Student: The target is an Actinomycetes pyridoxamine 5'-phosphate oxidase N-terminal domain-containing protein: MTSAQERFGSARVARLATVGSNPAGSNPVGSNTVESNTVGSETVPHLVPIVFALDSDGRTDAIYSCVDHKPKRTQRLRRLANIAANPAVSLLVDHYDDDWTALWWVRVDGRAAVVDADSPAGSTAIDVLAEKYAQYRTDRPDGPVIVVRDLRWHEWVARP

The starting antibody Fv, numbered sequentially along each chain, is: VH: QVQLVQSGGEVKKPGASVKVSCKASGYSPSGYYSSWVRQAPGQGLEWMGWIDTFVDMTKYAQKVQGRVSMTIDTHTSTANMELRSLRSDDTAVYYCAKELIIIVEYGQYRNKLVWGQGTTVTVSS VL: DVVMTQSPLSLPVTLGQPASISCRSSQSLRKRRRRRPLSWFQQRPGQSPRRLIYKTKNKDSGVPDRFSGSGSGTDFTLKISRVEAEDVGVYYCMQTLRLQYTFGGGTKVEIK

Predicted complex (target, then binder):
């Protein structure tokens, strides 16, 4: 594993960015009549914190995150809908310190898919997540699983 | 919507091989997971195996282990199942299936299993 | 190695009345917490199979509300609350434990 992979994988929370769209709410090219009847969309960022696990065992480079089985909220379904429409995602982990020579961040870009918890990919992902989070060993997730592949790594590390 | 279109029926002799293809229209981002089921004339459904390319895993039913290979070509969205060393009791309709996750109203999701139309393989001497 | 046994093998039904199909596994399907590893399928004459129920009680997308699934351990049931003419066909259960899948032998539903 590279230095970026080690920094990222040992973090407990990442920020997941997905690409979304707002239905009807911007003024598209045209009149007010088009505005009132248009399913117009505007590309918008969507950013949420996630718990995740990096799987880099040499056969599969992937990042896994599952949807909590807690009561559903619109934002949780927004990330799934966003991924279904556009699989491009980014994940960010950073470290802040008042000593700015200790700063760093790692960003991973990839392509995400949503799979069932009991599918082979979903079951594997949850097993890996459960190795990292005791809460998942106690109460195994059964909701959809986000699998991110085609990982491209970016990092910045401050100089001491 | 995703539709699965399978290759046409085939007549084979014992000892030959057959390759059944299953092309998905409307690419699905929920993964390259495909399963295969067959049905001999007048018989019930028999699971043959699955392939999941997100985790590079396959699993085959014991009855066909060693004679079957399943692959997915992600560029063409085509799943393939090859059955070798054919016997007369391999005569069946072969189906591919793919699981989707559908977002429904009120922010809910549901699974849907989509099936191909079936491919008749006849093994006769 | 898991054997799925369905009963009855043939089920004559009356339109508008309820119907029930049973499926029993040779081993408990409850290996881990929250596992619900049973699906139900319908195959109408001359058609591809169609999944009705996954994870014991969840309806597949587009499946009518008259279908419901229940059960745990070794015993599972598919119910049709009000049989319609289009419900004629063969019904199969399938276990999905350990990702090694096994179908039951089928139950033929036909109108009396």
């Amino acid at each position: 594993m590279t230095s970026a992979q080690e920094r990222f994988g040992s973090a407990r929370v990442a920020r997941l960015a997905t690409v979304g769209s707002n239905p009807a709410g911007s003024n598209p090219v045209g009149s007010n009549t088009v505005e009132s009847n248009t399913v117009g969309s505007e590309t918008v960022p969507h950013l949420v914190p996630i718990v995740f696990a990096l799987d880099s065992d040499g056969r599969t480079d992937a990042i896994y995150s599952c949807v909590d089985h807690k009561p559903k909220r619109t934002q949780r379904l927004r990330r799934l809908a966003n991924i279904a429409a556009n699989p491009a995602v980014s994940l960010l982990v950073d470290h802040y310190d008042d000593d700015w020579t200790a700063l760093w961040w790692v960003r991973v870009d990839g392509r995400a898919a949503v799979v069932d918890a009991d599918s082979p990919a979903g079951s594997t992902a949850i097993d890996v997540l459960a190795e990292k989070y005791a809460q998942y060993r106690t109460d195994r997730p059964d909701g959809p699983v986000i699998v991110v592949r085609d990982l491209r790594w970016h990092e910045w590390v401050a100089r001491p | 919507q995703v539709q699965l279109v399978q290759s046409g029926g085939e007549v084979k002799k014992p000892g030959a091989s057959v390759k059944v293809s299953c092309k998905a229209s409307g690419y699905s981002p929920s993964g390259y997971y495909s399963s295969w089921v067959r049905q001999a004339p007048g018989q019930g459904l028999e699971w043959m195996g699955w392939i999941d390319t997100f985790v590079d895993m396959t699993k085959y039913a014991q009855k066909v282990q060693g004679r079957v290979s399943m692959t997915i070509d992600t560029h063409t969205s085509t799943a393939n199942m090859e059955l070798r060393s054919l016997r007369s009791d391999d005569t069946a309709v072969y189906y591919c299936a793919k699981e989707l996750i559908i977002i429904v109203e009120y922010g809910q999701y549901r699974n849907k299993l989509v099936w191909g139309q079936g491919t008749t393989v006849t093994v006769s001497s | 190695d898991v054997v799925m046994t369905q009963s009855p093998l043939s089920l004559p039904v009356t339109l508008g009345q309820p119907a029930s199909i049973s499926c029993r596994s040779s081993q408990s399907l409850r290996k881990r917490r929250r596992r619900r590893p049973l699906s139900w399928f319908q195959q109408r004459p001359g058609q591809s199979p169609r999944r009705l129920i996954y994870k014991t009680k969840n309806k597949d997308s587009g499946v009518p509300d008259r279908f419901s699934g229940s059960g745990s351990g070794t015993d599972f049931t598919l119910k049709i609350s009000r049989v319609e003419a289009e419900d004629v066909g063969v019904y199969y259960c399938m276990q999905t434990l350990r990702l090694q899948y096994t179908f039951g032998g089928g139950t033929k539903v036909e109108i009396k």

Tutor: All structures and binding outcomes here are computed predictions, not measurements.

Student: Take heavy-chain Ile103Met with light-chain Arg35Asn. Ile103, in CDR-H3, rests against target Leu80; Arg35, in CDR-L1, sits near the target's like-charged Arg140. Worth it?

Tutor: Not for binding; little change is expected, so the start remains the reference. The binder shifts, Met103 meets target Ala81 instead, and Asn35 makes no lasting contact. One hydrophobic contact seems to replace another.

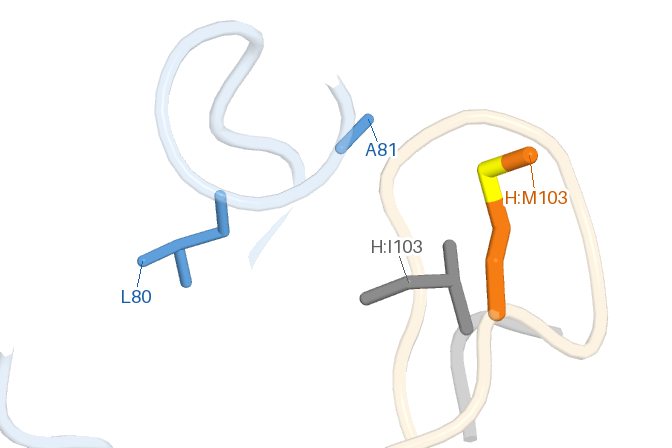
Heavy-chain Ile103Met beside target Leu80 and Ala81, with the old side chain gray, the new one orange and target residues blue. Only one of the repeated predictions is pictured each time, with dashes for its possible hydrogen bonds; the text follows the consensus of the predictions, so the two can differ.

Student: Heavy-chain Ser30 has no stable partner, while Ile101 lies against target Val114, Val115 and Asp116. Does the binder attach better with Ser30Thr and Ile101Trp?

Tutor: No, it is predicted to attach far less well, and its placement becomes uncertain. Tryptophan may be too bulky for that surface, though its effect isn't isolated.

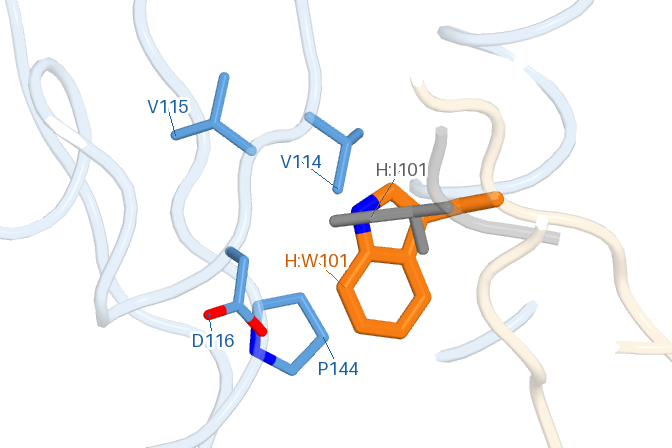
Heavy-chain Ile101Trp with target Val114, Val115, Asp116 and Pro144.

Student: Would heavy-chain Gly107Thr and Tyr109Asn help or hurt? Gly107 grazes target Leu77, and Tyr109 covers Leu77 and Pro144.

Tutor: Hurt, by the prediction. Thr107 still grazes Leu77, but Asn109 only brushes Pro144. A small polar side chain probably covers this nonpolar patch poorly.

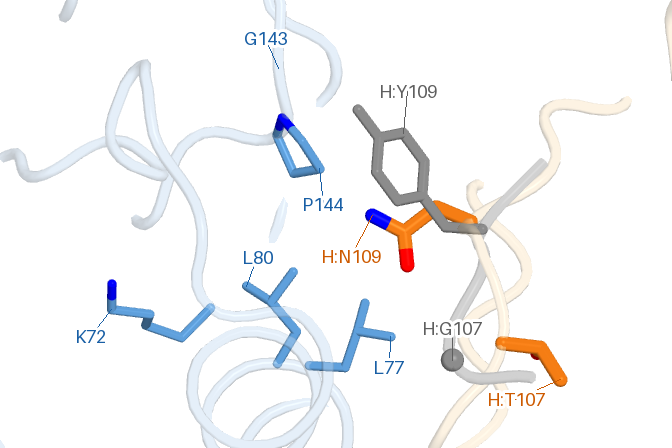
Heavy-chain Tyr109Asn and Gly107Thr near target Leu77, Leu80 and Pro144.

Student: Heavy-chain Tyr33, in CDR-H1, leans on target Pro120, and Ile101 on Val114 through Asp116. Do Tyr33Arg and Ile101Val raise, lower or preserve binding?

Tutor: They lower predicted binding sharply, leaving no reliable arrangement to inspect. Aromatic rings suit proline, so replacing one with a charge could be costly, as could shortening residue 101.

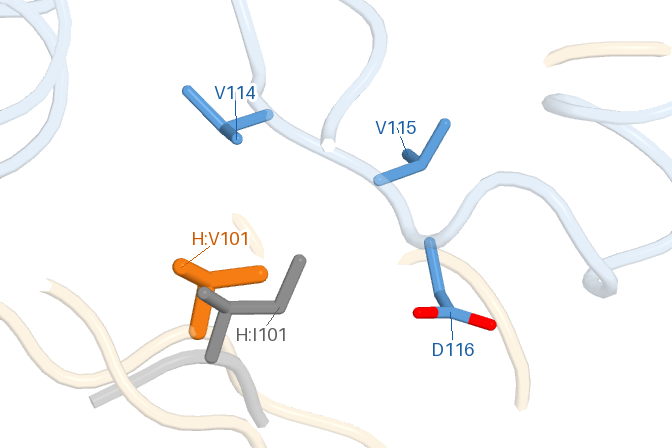
Heavy-chain Ile101Val with target Val114, Val115 and Asp116.

Student: In CDR-H2, heavy-chain Asp52 touches target Pro120 and Ala121 and hydrogen-bonds to Ala121's backbone. Thr53's backbone bonds to target Arg149. Are Asp52Lys and Thr53Ile worthwhile?

Tutor: Probably not; binding is predicted to fall steeply, with no trustworthy binding position. Aspartate can accept a hydrogen bond from a backbone amide and lysine cannot, which may explain it, although Ile53 could contribute.

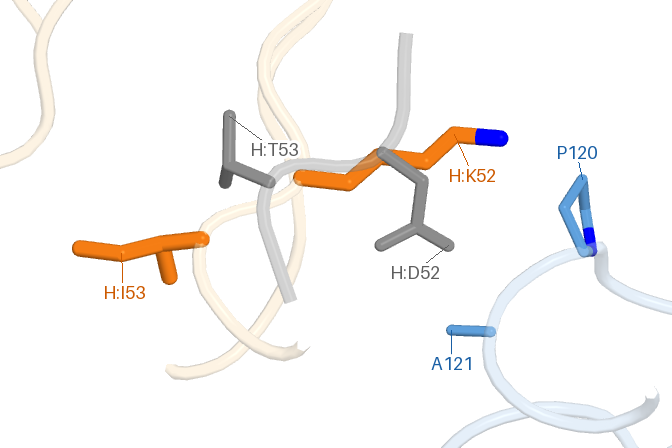
Heavy-chain Asp52Lys and Thr53Ile beside target Pro120 and Ala121.

Student: Heavy-chain Phe54 contacts target Ala113, Val115 and Ala121, its backbone bonding to Arg149. Light-chain Arg35 is near target Arg140. Is attachment better with Phe54Asn and Arg35Thr?

Tutor: Yes, it is predicted to be better, and this variant becomes the reference. The binder repositions: Asn54 keeps Ala121 and the backbone bond, while Thr35 skims target Asp118. Relieving repulsion may help, but Arg35Asn also removed that charge without a net gain, so the cause is unsettled.

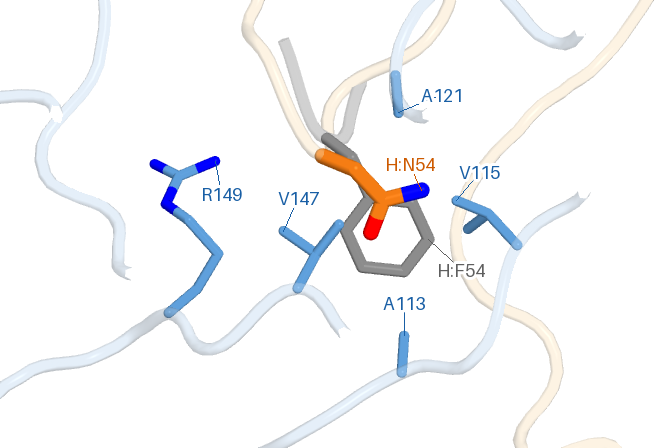
Heavy-chain Phe54Asn with target Ala113, Val115, Ala121 and Arg149.

Student: Heavy-chain Val55 sits against target Ala121 and Thr124, and Tyr106 just reaches Leu77. Would Val55Ile and Tyr106Asp help or hurt?

Tutor: Neither, really, in the prediction, so the reference stays. Ile55 adds target Pro120, while Asp106 loses touch. The extra methyl group apparently fits, and the tyrosine's glancing contact may matter little.

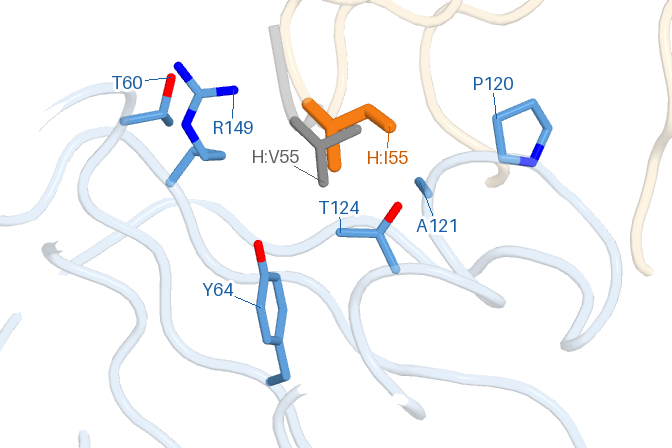
Heavy-chain Val55Ile with target Pro120, Ala121 and Thr124.

Student: What do heavy-chain Pro29Ser and light-chain Arg34Lys do to binding? Pro29 meets target Ala84; Arg34 lightly touches target Asp139 and Arg140.

Tutor: They preserve it, as modelled, and aren't adopted. Ser29 gives up the contact, while Lys34 forms a salt bridge with Asp139. The loss and gain may cancel, or both may be minor.

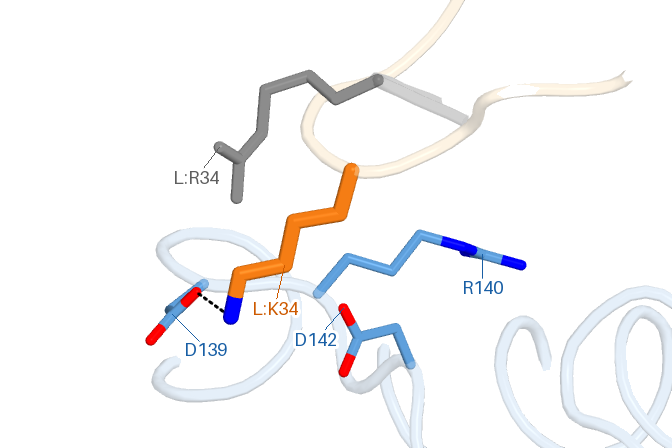
Light-chain Arg34Lys near target Asp139, Arg140 and Asp142, with the old binder overlaid on the new pose.

Student: Consider heavy-chain Tyr32Ala and Ile101Leu. Tyr32 brushes target Arg111, and Ile101 covers Val114 through Asp116. Worth making?

Tutor: Not for binding; no real change is expected. The binder moves, Ala32 has no partner, and Leu101 keeps both valines while exchanging Asp116 for target Pro144. Leucine's similar size and hydrophobicity probably let it stand in.

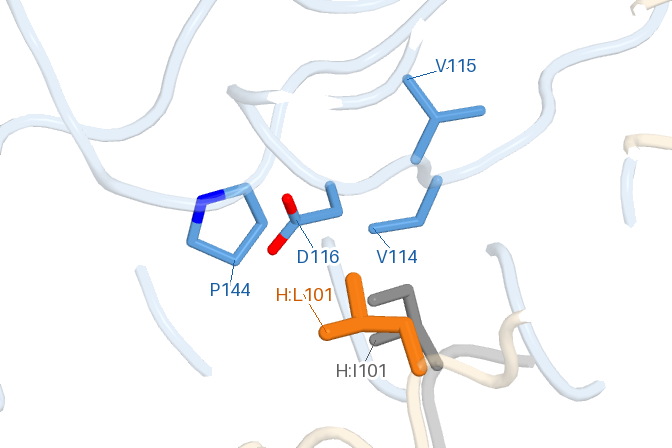
Heavy-chain Ile101Leu with target Val114, Val115, Asp116 and Pro144.

Student: Heavy-chain Tyr109 now rests on target Pro144, and light-chain Lys31 holds nothing consistently. Does the binder attach better after Tyr109Pro and Lys31Arg?

Tutor: Yes, the prediction improves, making this the reference. In an adjusted orientation, Pro109 meets target Leu77 and Pro144, and Arg31 forms a salt bridge with target Asp118 despite nearby Arg140. Unlike asparagine, proline offers a nonpolar ring and restricts the loop. Either substitution could supply the gain.

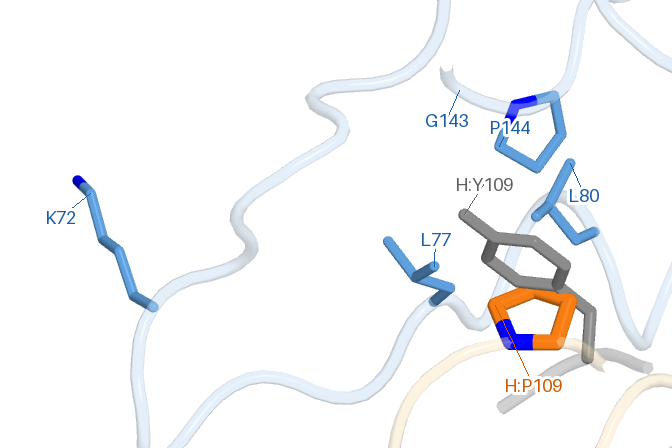
Heavy-chain Tyr109Pro near target Leu77, Leu80 and Pro144.

Student: Would heavy-chain Val55Ile with Ile103Asn help or hurt? Val55 touches target Ala121 and Thr124, with a backbone bond to Thr60; Ile103 lies on Leu80 and Ala81.

Tutor: Hurt, the model suggests. The binder shifts, and Ile55 gains Pro120 but loses the Thr60 bond. Asn103 keeps its neighbours and bonds to target Leu77's backbone, yet light-chain Lys55 loses its salt bridge to target Asp118. Since Val55Ile seemed tolerated earlier, I suspect the polar residue against a hydrophobic helix face.

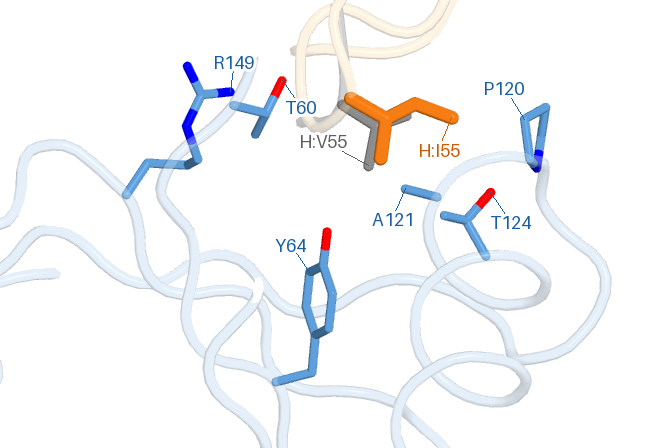
Heavy-chain Val55Ile with target Thr60, Pro120, Ala121 and Thr124.

Student: Light-chain Arg32 and Pro37 have no persistent contacts in this reference. Do Arg32Gly and Pro37Leu raise, lower or preserve binding?

Tutor: They raise predicted binding, and both carry forward into the reference. Gly32 grazes target Arg140 and Leu37 lies against Asp118. As the binder resettles, heavy-chain Ile103 adds target Ala84 and Pro109 adds Leu80. Shedding an unpaired charge or reshaping CDR-L1 may improve the overall fit.

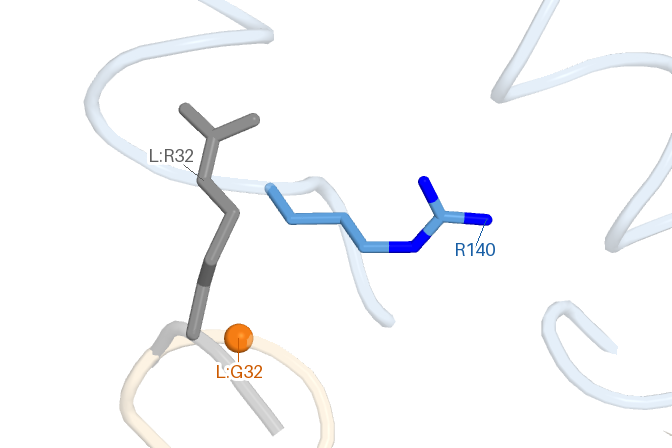
Light-chain Arg32Gly near target Arg140, with the old binder overlaid on the new pose.

Student: Is heavy-chain Ser28Ile with Ile101Leu worthwhile? Ser28 has no regular partner, and Ile101 still covers target Val114 through Asp116.

Tutor: Not for binding, which is expected to stay level. Ile28 finds no partner either, and Leu101 keeps the same neighbours. Again the two isomers look interchangeable.

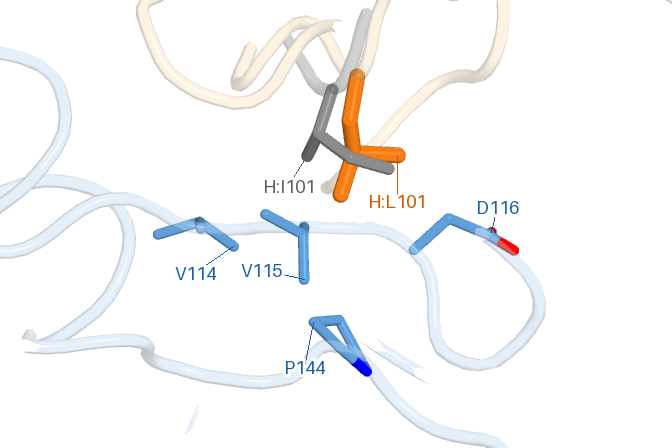
Heavy-chain Ile101Leu against target Val114, Val115 and Asp116.

Student: Heavy-chain Tyr106 skims target Leu77. Light-chain Arg34 now forms salt bridges with target Asp139 and Asp142 and bonds to Arg140's backbone. Is attachment better with Tyr106Asp and Arg34Lys?

Tutor: No, it is predicted to be weaker. Neither new residue holds the target. Losing arginine's network is a plausible cause, as its guanidinium group can engage several partners at once, though the aspartate may share responsibility.

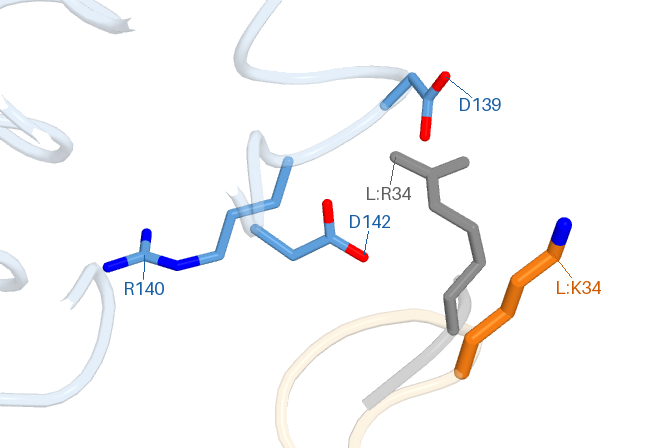
Light-chain Arg34Lys near target Asp139, Arg140 and Asp142.

Student: Would heavy-chain Gly31Met and Asp52Ser help or hurt? Gly31 skirts target Ala113 through Val115, and Asp52 touches Pro120 and Ala121, bonding to the latter's backbone.

Tutor: Hurt badly, according to the prediction. The binder is displaced, Met31 engages nothing, and Ser52 only grazes Ala121, without the bond. Light-chain Leu99 also leaves target Pro120. Both variants lacking Asp52 fare poorly, suggesting an anchor, though neither changes it alone.

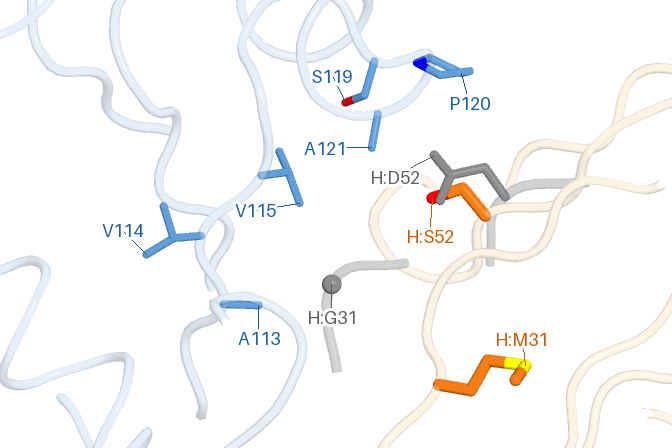
Heavy-chain Asp52Ser and Gly31Met with target Ala113, Val114, Val115, Pro120 and Ala121.

Student: How does heavy-chain Val55Ile with light-chain Arg34Lys affect binding? Val55 touches target Ala121 and Thr124; Arg34 holds target Asp139, Asp142 and Arg140's backbone.

Tutor: It roughly preserves predicted binding, so the reference stands. Ile55 exchanges Thr124 for Pro120, and Lys34 keeps a salt bridge to Asp142. Lysine can apparently suffice while it still pairs with an aspartate, so the drop alongside Tyr106Asp may depend on that combination.

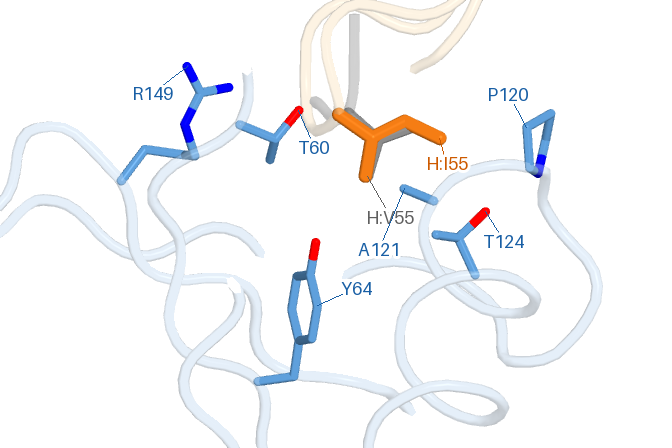
Heavy-chain Val55Ile near target Pro120, Ala121 and Thr124.

Student: Heavy-chain Gly107 lightly touches target Leu77, Leu80 and Ala81, and Asn111 hydrogen-bonds to target Asp116. Are Gly107Ser and Asn111Arg worth it?

Tutor: Probably not; predicted binding falls a long way. Ser107 brushes only Leu77. Arg111 forms salt bridges with Asp116 and Asp118, but light-chain Arg31 loses its own to Asp118. Arginine may compete for an occupied partner, or serine may disturb the loop; the contacts don't fully explain so large a drop.

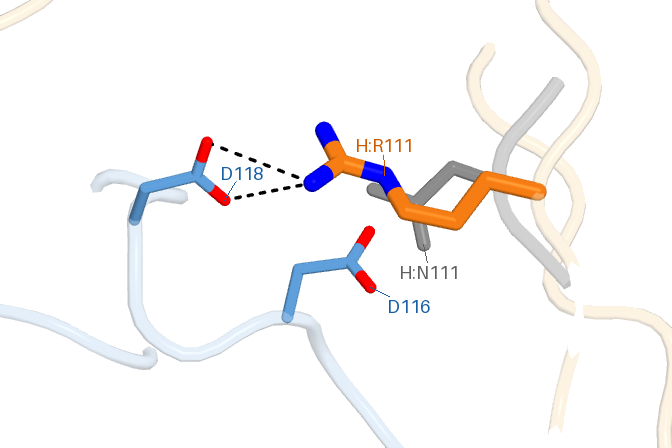
Heavy-chain Asn111Arg with target Asp116 and Asp118.

Student: Which design is best overall?

Tutor: The reference combining heavy-chain Phe54Asn and Tyr109Pro with light-chain Lys31Arg, Arg32Gly, Arg35Thr and Pro37Leu. It is predicted to bind far better than the start, with a confidently modelled interface: VH: QVQLVQSGGEVKKPGASVKVSCKASGYSPSGYYSSWVRQAPGQGLEWMGWIDTNVDMTKYAQKVQGRVSMTIDTHTSTANMELRSLRSDDTAVYYCAKELIIIVEYGQPRNKLVWGQGTTVTVSS VL: DVVMTQSPLSLPVTLGQPASISCRSSQSLRRGRRTRLLSWFQQRPGQSPRRLIYKTKNKDSGVPDRFSGSGSGTDFTLKISRVEAEDVGVYYCMQTLRLQYTFGGGTKVEIK

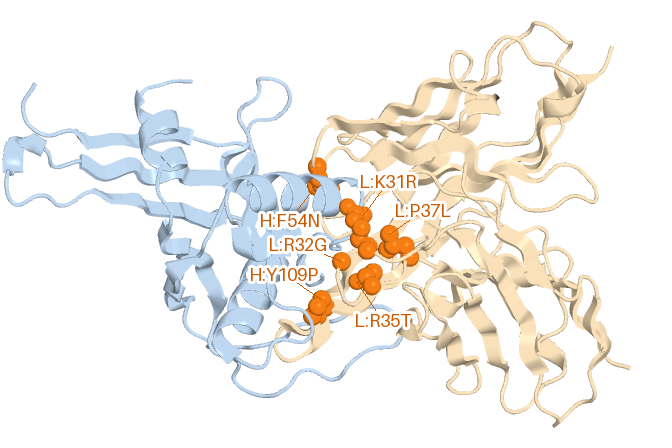
The final complex, with the target pale blue, the binder pale orange and side chains that differ from the start as orange spheres.

Student: What does this target want from a binder?

Tutor: The predictions favor nonpolar coverage beside well-placed polar contacts. On the heavy chain, that means isoleucine or leucine at 101 for target Val114 and Val115, a hydrophobic residue at 103 for the Leu80 helix, and proline at 109 for Leu80 and Pro144. Around target Pro120 and Ala121, they favor keeping heavy-chain Tyr33, Trp50 and Asp52, with valine or isoleucine at 55. Target Arg149 is held by heavy-chain Asp56 and the backbone of 53 and 54, and target Asp116 by heavy-chain Asn111.

On the light chain, they favor positive residues with acidic partners: Arg31 for target Asp118, Lys55 for Asp116 and Asp118, Arg33 for Asp139, and Arg34 for Asp139 and Asp142. Small uncharged residues suit 32 and 35, with leucine at 37.

With the caveat that substitutions come in pairs, they disfavor replacing heavy-chain Tyr33 or Asp52, resizing 101, putting asparagine at 103 or 109, enlarging Gly107, or crowding the target's aspartates with arginine at 111.